# Fitting a nanobody to an Acinetobacter repeat protein

A binder meeting a surface of mixed charge and grease has to satisfy both, because every polar group it covers gives up water and needs a new partner. This site, on a tetratricopeptide repeat protein from Acinetobacter, is such a surface: mostly helical, with acids, bases and amides set among hydrocarbon side chains.

The target: MNLKEAKEIFEQAIEANRNDNIDKAIELFSQIGKTSNEMKEIYAKAQLNLGNLLSDLKRFSEAEQAYKNVLRADRVESYASAQFNLG

The starting nanobody: QVKLQESGGGLVQPGGSLRLSCASSVPVSIFDEIGWYRQAPGKQRELVAGIIRGRGTKYADSVKGRFTISRDDAKNTVFLQMNSLTTEDTAVYYCNAKTLRDGILNKYWGQGTQVTVSS

The predicted pose of the binder on its target:
Amino acid sequence: MNLKEAKEIFEQAIEANRNDNIDKAIELFSQIGKTSNEMKEIYAKAQLNLGNLLSDLKRFSEAEQAYKNVLRADRVESYASAQFNLG
Amino acid sequence: QVKLQESGGGLVQPGGSLRLSCASSVPVSIFDEIGWYRQAPGKQRELVAGIIRGRGTKYADSVKGRFTISRDDAKNTVFLQMNSLTTEDTAVYYCNAKTLRDGILNKYWGQGTQVTVSS
């Protein structure tokens, strides 16, 4: 998956959430992998959104895993947001 | 800190009307979406009505024509006017707001207000 494909999937996930298709949004965000250095930012955002959606559904163990994936990304902003959301 | 507080719930007879309010601690204009969900005992929480920035309003099929969502930006408040109520409308009603900022989705929930439709 290249960055252009990841951006398209990310936007589809945002639209799915807007339409209350939460399971679809979760599926789409989960497809975005950390496959290269240029993918780090979109991966971190996808995992942060995944954590937020799972938390909203009270699927806390899955949400925790998504937030931990953000913490492994090289992105200080994403790390700070993930720690706040766990709080 | 985003805080949402519902009010206006209560007991009403079938065919009656009720108006719910959701007061926001921040300007309503910052939300990409704000609206109402409800949850009846033993059922999943479901969308009732919402206002989506730049796209207008949305309603669940079960409430179309009976419920109207509106907002007053000066009062940081969103309203749900509920007319022609039936026992099937009995539920806890939750205010919900969503933001999308720099690609990050956040959701905020109120604590809920009980609506009971009973004779």

Numbering is sequential along each chain, not by antibody convention. All structures are computed, and the binding changes are a model's assessment of each interface, not measurements. Each step modifies the best design so far, the incumbent, and is compared with it.

Step 1. Does the pair of substitutions Arg55Tyr and Lys58Tyr improve, impair or maintain binding? Prediction: it likely impairs binding severely. In the starting binder, these CDR2 residues form salt bridges, Arg55 with the target's Glu15 and Lys58 with its Asp20. Neutral tyrosines cannot replace those charges, but the variant has no reliable modelled position, so the cause is uncertain.

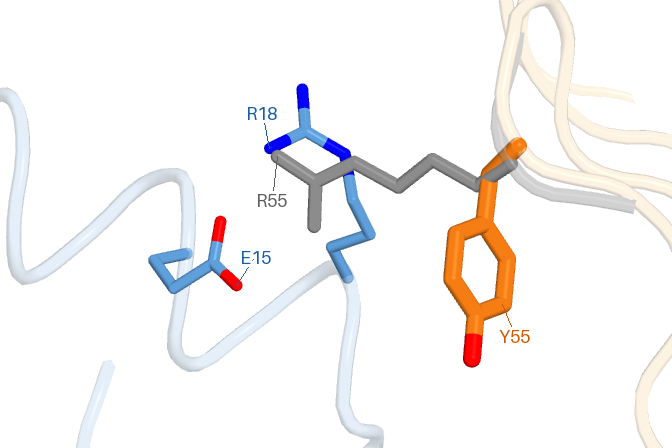
Arg55Tyr overlaid on the earlier pose near Glu15 and Arg18, with the old side chain gray, the new one orange and target residues blue. In every panel, a dashed line is a polar contact in that particular model; the text follows the consensus of the predictions, so the two can differ.

Step 2. How would affinity compare if the binder carried Lys58Leu and Asp102Met? Prediction: lower than the incumbent's. Leu58 loses the salt bridge to the target's Asp20 and a hydrogen bond to the backbone of its Arg18. In CDR3, Asp102 holds the target's Lys45 by a salt bridge and a backbone hydrogen bond, whereas Met102 only grazes it. Either change could be responsible.

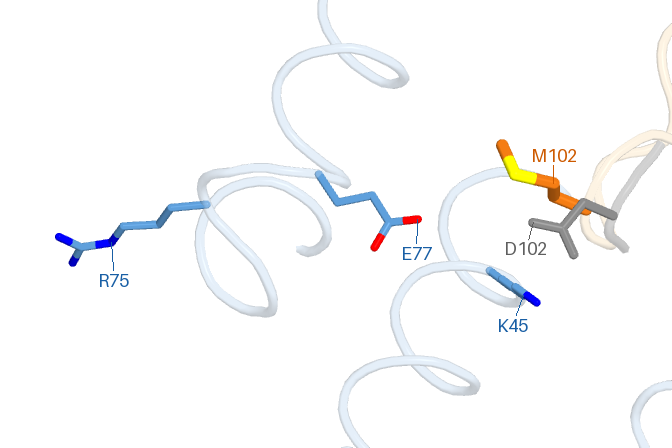
Asp102Met with the target's Lys45, Arg75 and Glu77.

Step 3. Would you expect Lys58Arg with Leu100Ala to help the binder engage? Prediction: no, it should hinder engagement greatly. Arg58 keeps the bridge to the target's Asp20 but drops the hydrogen bond to Arg18. In CDR3, Leu100 rests against the target's Ile14, while the shorter alanine finds no lasting partner. The whole binder also shifts, making blame hard to assign.

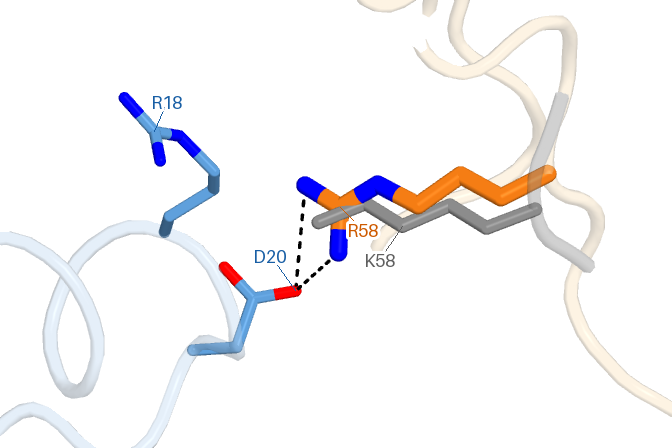
Lys58Arg with the target's Arg18 and Asp20.

Step 4. In which direction does Lys58Asn shift affinity? Prediction: neither, with affinity about unchanged, so the incumbent stays. Asn58 gives up both the Asp20 bridge and the Arg18 hydrogen bond, suggesting that these lysine contacts are dispensable. That points toward Asp102Met as the costly part of step 2, although leucine and asparagine need not behave alike at 58.

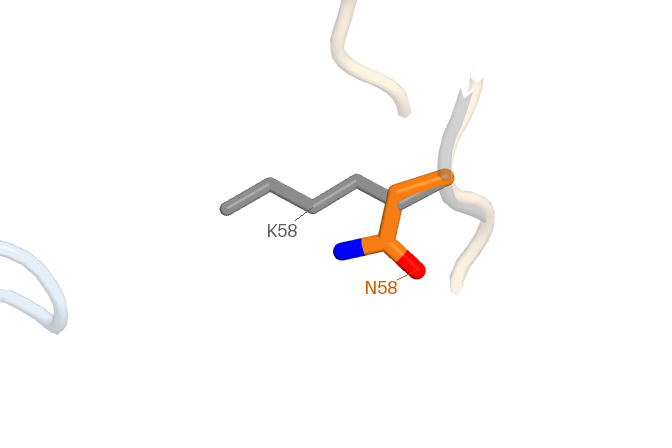
Lys58Asn, with the old binder overlaid on the new pose and no target residue close enough to draw.

Step 5. Do Glu33Asp and Leu105Val together weaken or strengthen the association? Prediction: they strengthen it, and both are carried forward. In CDR1, Glu33 hardly reaches the target's Arg18, but the shorter Asp33 forms a salt bridge with it. In CDR3, Val105 sheds leucine's packing against the target's Asn17, Phe29 and Asn49, while retaining Ile14 and the backbone hydrogen bonds to Asn49 and Asn52. The new bridge is a plausible explanation, though neither substitution is tested alone.

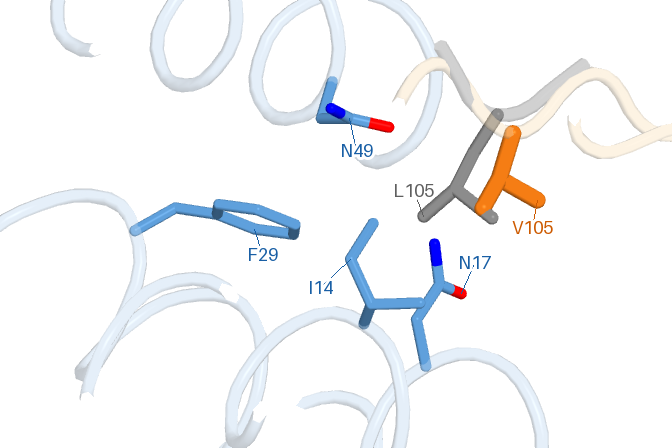
Leu105Val with the target's Ile14, Asn17, Phe29 and Asn49.

Step 6. Does Lys107Arg improve, impair or maintain binding? Prediction: it likely maintains binding, and the lysine stays. In the incumbent, this CDR3 lysine hydrogen bonds to the target's Asn17. Arginine's broader tip keeps that bond, reaches the Asn17 backbone and forms a salt bridge with Asp20. The contacts do not explain why these additions bring no clear gain.

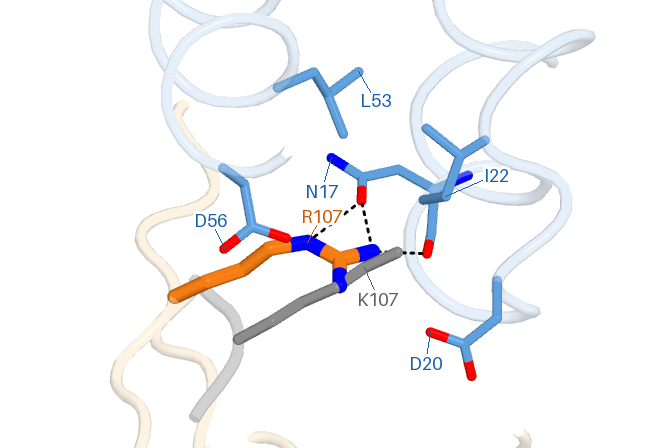
Lys107Arg with the target's Asn17, Asp20, Ile22, Leu53 and Asp56.

Step 7. How would a version with Leu100Met and Ile104Pro compare? Prediction: far lower affinity, with no trustworthy bound structure. In the incumbent, Leu100 meets the target's Ile14 and Ile104 lies against its Lys45 and Leu48. Proline restricts the backbone, so it may distort the stretch of CDR3 that bonds to Asn49 and Asn52. Methionine's share is unknown.

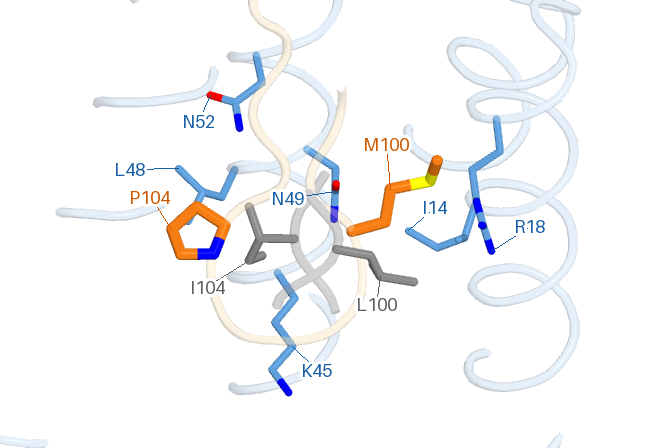
Ile104Pro and Leu100Met overlaid on the earlier pose near the target's Ile14, Arg18, Lys45 and Leu48.

Step 8. Should Asp33Ile with Ile104Tyr help the binder engage? Prediction: no, it should be a major hindrance. Isoleucine at 33 cannot form aspartate's bridge to the target's Arg18, and tyrosine at 104 may fit poorly where isoleucine meets Lys45 and Leu48. Both are only inferences, since the model cannot place this variant with confidence.

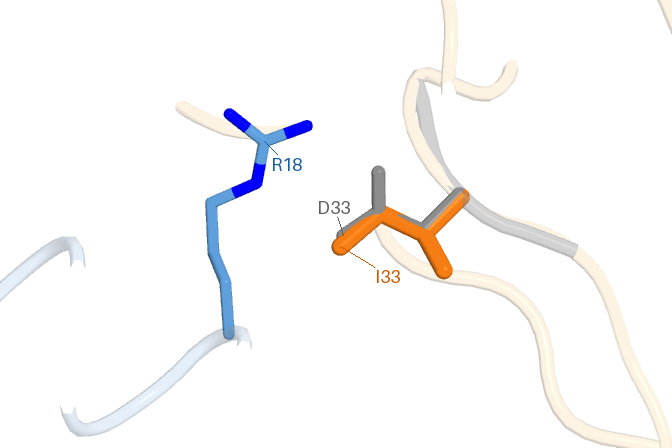
Asp33Ile overlaid on the earlier pose beside the target's Arg18.

Step 9. Which way do Gly103Lys and Ile104Leu move affinity? Prediction: downward. Lys103 keeps glycine's backbone bond to the target's Asn49 and adds packing against Phe10 and Lys45, while Leu104 trades Lys45 for Asn49 and retains Leu48. Nearby, the binder's Val105 and Asn106 lose their hydrogen bonds to Asn52, and Leu100 moves from Ile14 to Arg18. The new contacts seem to come at the expense of the loop's seating.

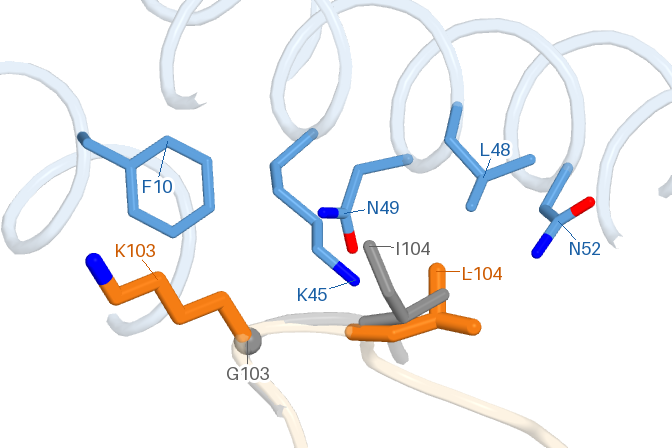
Gly103Lys and Ile104Leu with the target's Phe10, Lys45, Leu48, Asn49 and Asn52.

Step 10. Do Asp32Asn and Leu100Phe weaken or strengthen the association? Prediction: they weaken it. Position 32, in CDR1, only brushes the target's Arg18 either way, but the substitution removes a negative charge near that arginine. Phe100 leaves Ile14 and leans on Arg18 instead. The lost charge, the misplaced ring or both could matter.

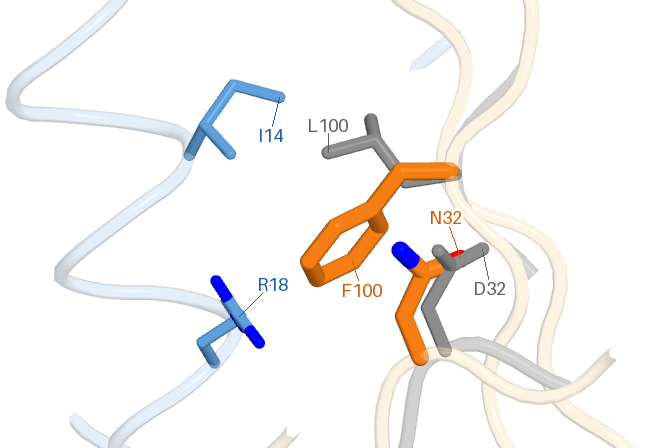
Leu100Phe and Asp32Asn with the target's Ile14 and Arg18.

Step 11. Does Val105Gln improve, impair or maintain binding? Prediction: it likely impairs binding. Glutamine preserves valine's contacts, lies against the target's Asn17, and adds hydrogen bonds to that residue and the Ile14 backbone. Contacts alone would suggest a gain. Perhaps burying a flexible amide in this partly hydrophobic spot costs more than its bonds repay.

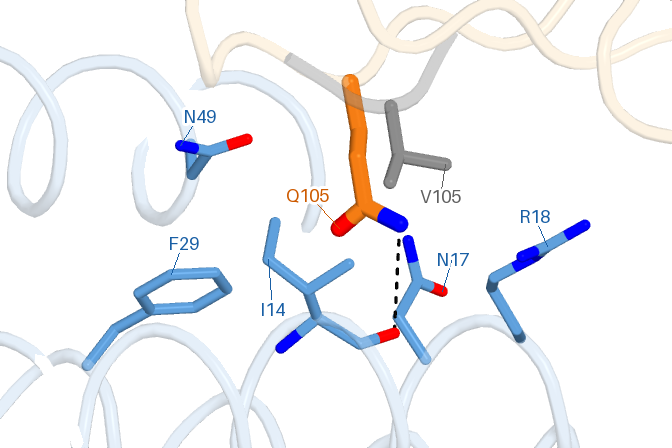
Val105Gln with the target's Ile14, Asn17, Arg18, Phe29 and Asn49.

Step 12. How would affinity compare with Lys98Gly and Asn106Pro, both in CDR3? Prediction: far lower, and no dependable pose emerges. In the incumbent, Lys98 skims the target's Asn17, Arg18 and Asp20, while Asn106 hydrogen bonds to Asn52. Glycine loosens a backbone and proline constrains it, so either might reshape the loop.

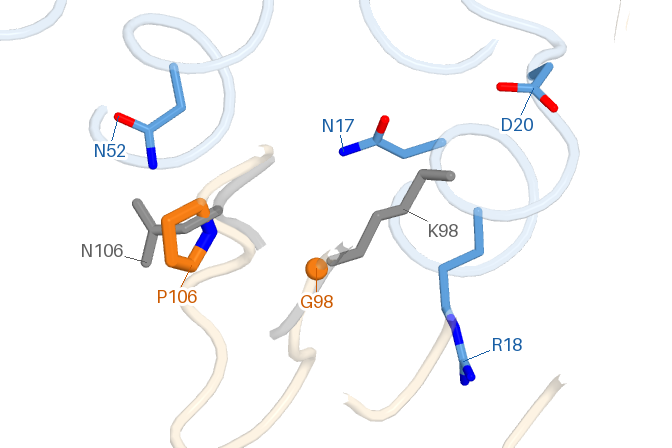
Asn106Pro and Lys98Gly overlaid on the earlier pose near the target's Asn17, Arg18, Asp20 and Asn52.

Step 13. Would you expect Arg53Lys with Val105Ile to help? Prediction: no, engagement seems unaffected, and neither is kept. In CDR2, either base at 53 makes only glancing contact with the target's Arg18. Ile105 retains valine's Ile14 contact and backbone bonds and extends to Asn17, suggesting room for a slightly larger branched hydrocarbon.

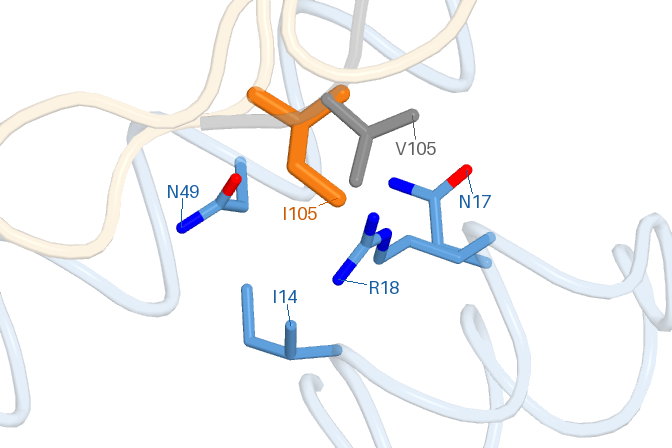
Val105Ile with the target's Ile14, Asn17, Arg18 and Asn49.

Step 14. In which direction do Leu100Asn and Asn106Arg shift affinity? Prediction: upward, and the pair joins the incumbent. Locally both lose contact: Asn100 scarcely meets the target's Ile14, and Arg106 gives up the hydrogen bond to Asn52. Val105 also leaves Ile14, and Asp102 nears the like-charged Glu41. However, the binder's Asp33 now rests against the target's Arg18, which also gains a backbone hydrogen bond with Arg53. That resettling may help, but the contacts explain the gain only partly.

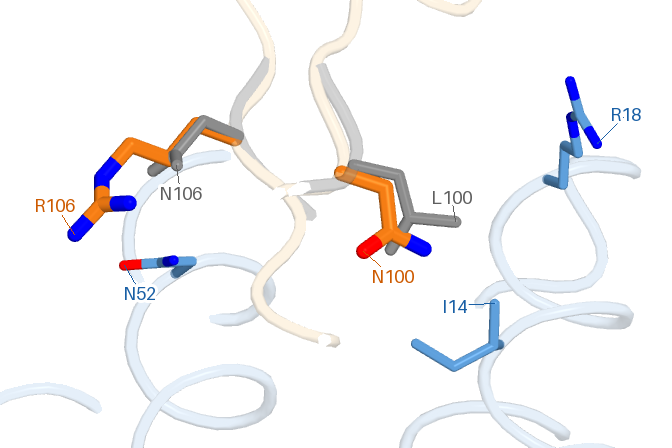
Leu100Asn and Asn106Arg with the target's Ile14, Arg18 and Asn52.

Step 15. Does Lys107Arg weaken or strengthen the association in this incumbent? Prediction: it strengthens it, and is carried forward. As in step 6, arginine extends lysine's bond with the target's Asn17 to that residue's backbone and bridges to Asp20. Now it also bridges to Asp56 and lies against Ile22, while the binder's Lys98 gains its own bridge to Asp20. The substitutions at 100 and 106 apparently let the same arginine sit more productively.

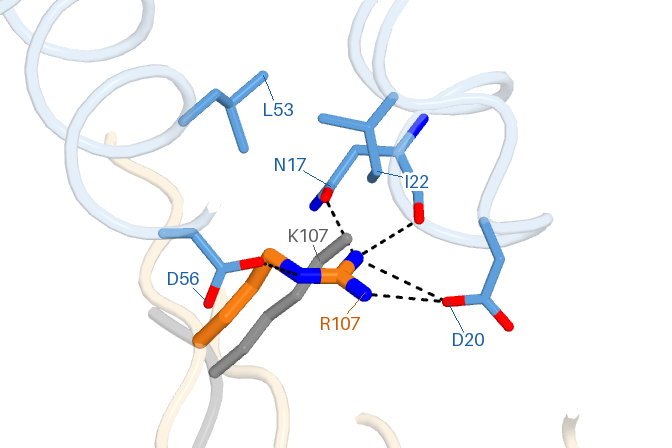
Lys107Arg with the target's Asn17, Asp20, Ile22, Leu53 and Asp56.

Step 16. Does Asn100Tyr improve, impair or maintain binding? Prediction: it likely impairs binding severely. Where asparagine grazes the target's Ile14, tyrosine presses against Arg18, as phenylalanine does in step 10. The binder's Lys98 loses its contact with Arg18, and Asp102 its salt bridge to Lys45. A ring here seems to disturb contacts along the loop.

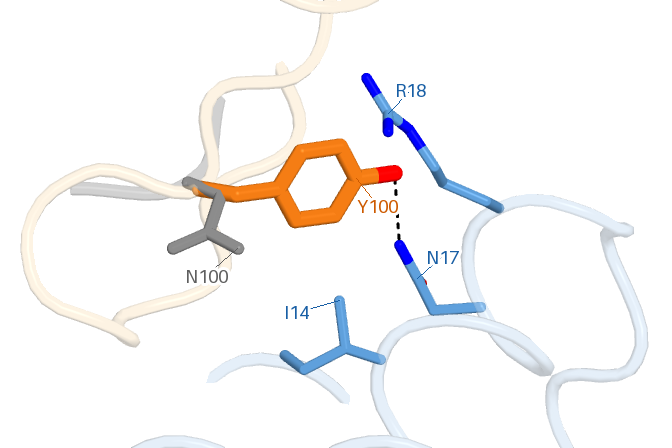
Asn100Tyr with the target's Ile14, Asn17 and Arg18.

The best design is the one from step 15, carrying Glu33Asp, Leu100Asn, Leu105Val, Asn106Arg and Lys107Arg. It is predicted to bind far better than the start, with a confidently modelled interface.

Its sequence: QVKLQESGGGLVQPGGSLRLSCASSVPVSIFDDIGWYRQAPGKQRELVAGIIRGRGTKYADSVKGRFTISRDDAKNTVFLQMNSLTTEDTAVYYCNAKTNRDGIVRRYWGQGTQVTVSS

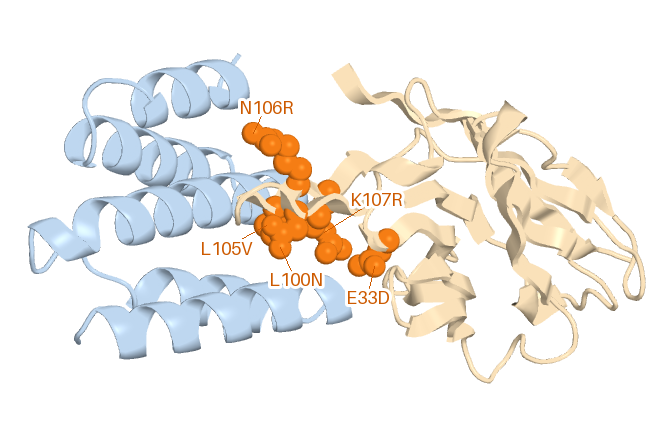
The final complex, target pale blue and binder pale orange, with side chains that differ from the start as orange spheres.

What does this target want? The predictions favor well-placed complementary charges. Binder aspartates at 33 and 102 face the target's Arg18 and Lys45, Arg55 faces Glu15, and Lys98 faces Asp20. Arginine at 107 spans Asp20 and Asp56, though its benefit appears only alongside Asn100 and Arg106. The framework's Tyr37 and Trp109 hydrogen bond to those same two acids, while the binder's Lys58 looks optional.

They also favor preserving the shape of CDR3, whose backbone at 103 and 105 bonds to the target's Asn49 and Asn52. That means glycine at 103, isoleucine at 104 against Lys45 and Leu48, and a branched hydrocarbon such as valine at 105. They disfavor tyrosine at 100 and glutamine at 105, each tested alone. On the weaker evidence of paired substitutions, also avoid phenylalanine at 100, proline at 104 or 106, and removing the charges at 33, 55 or 102.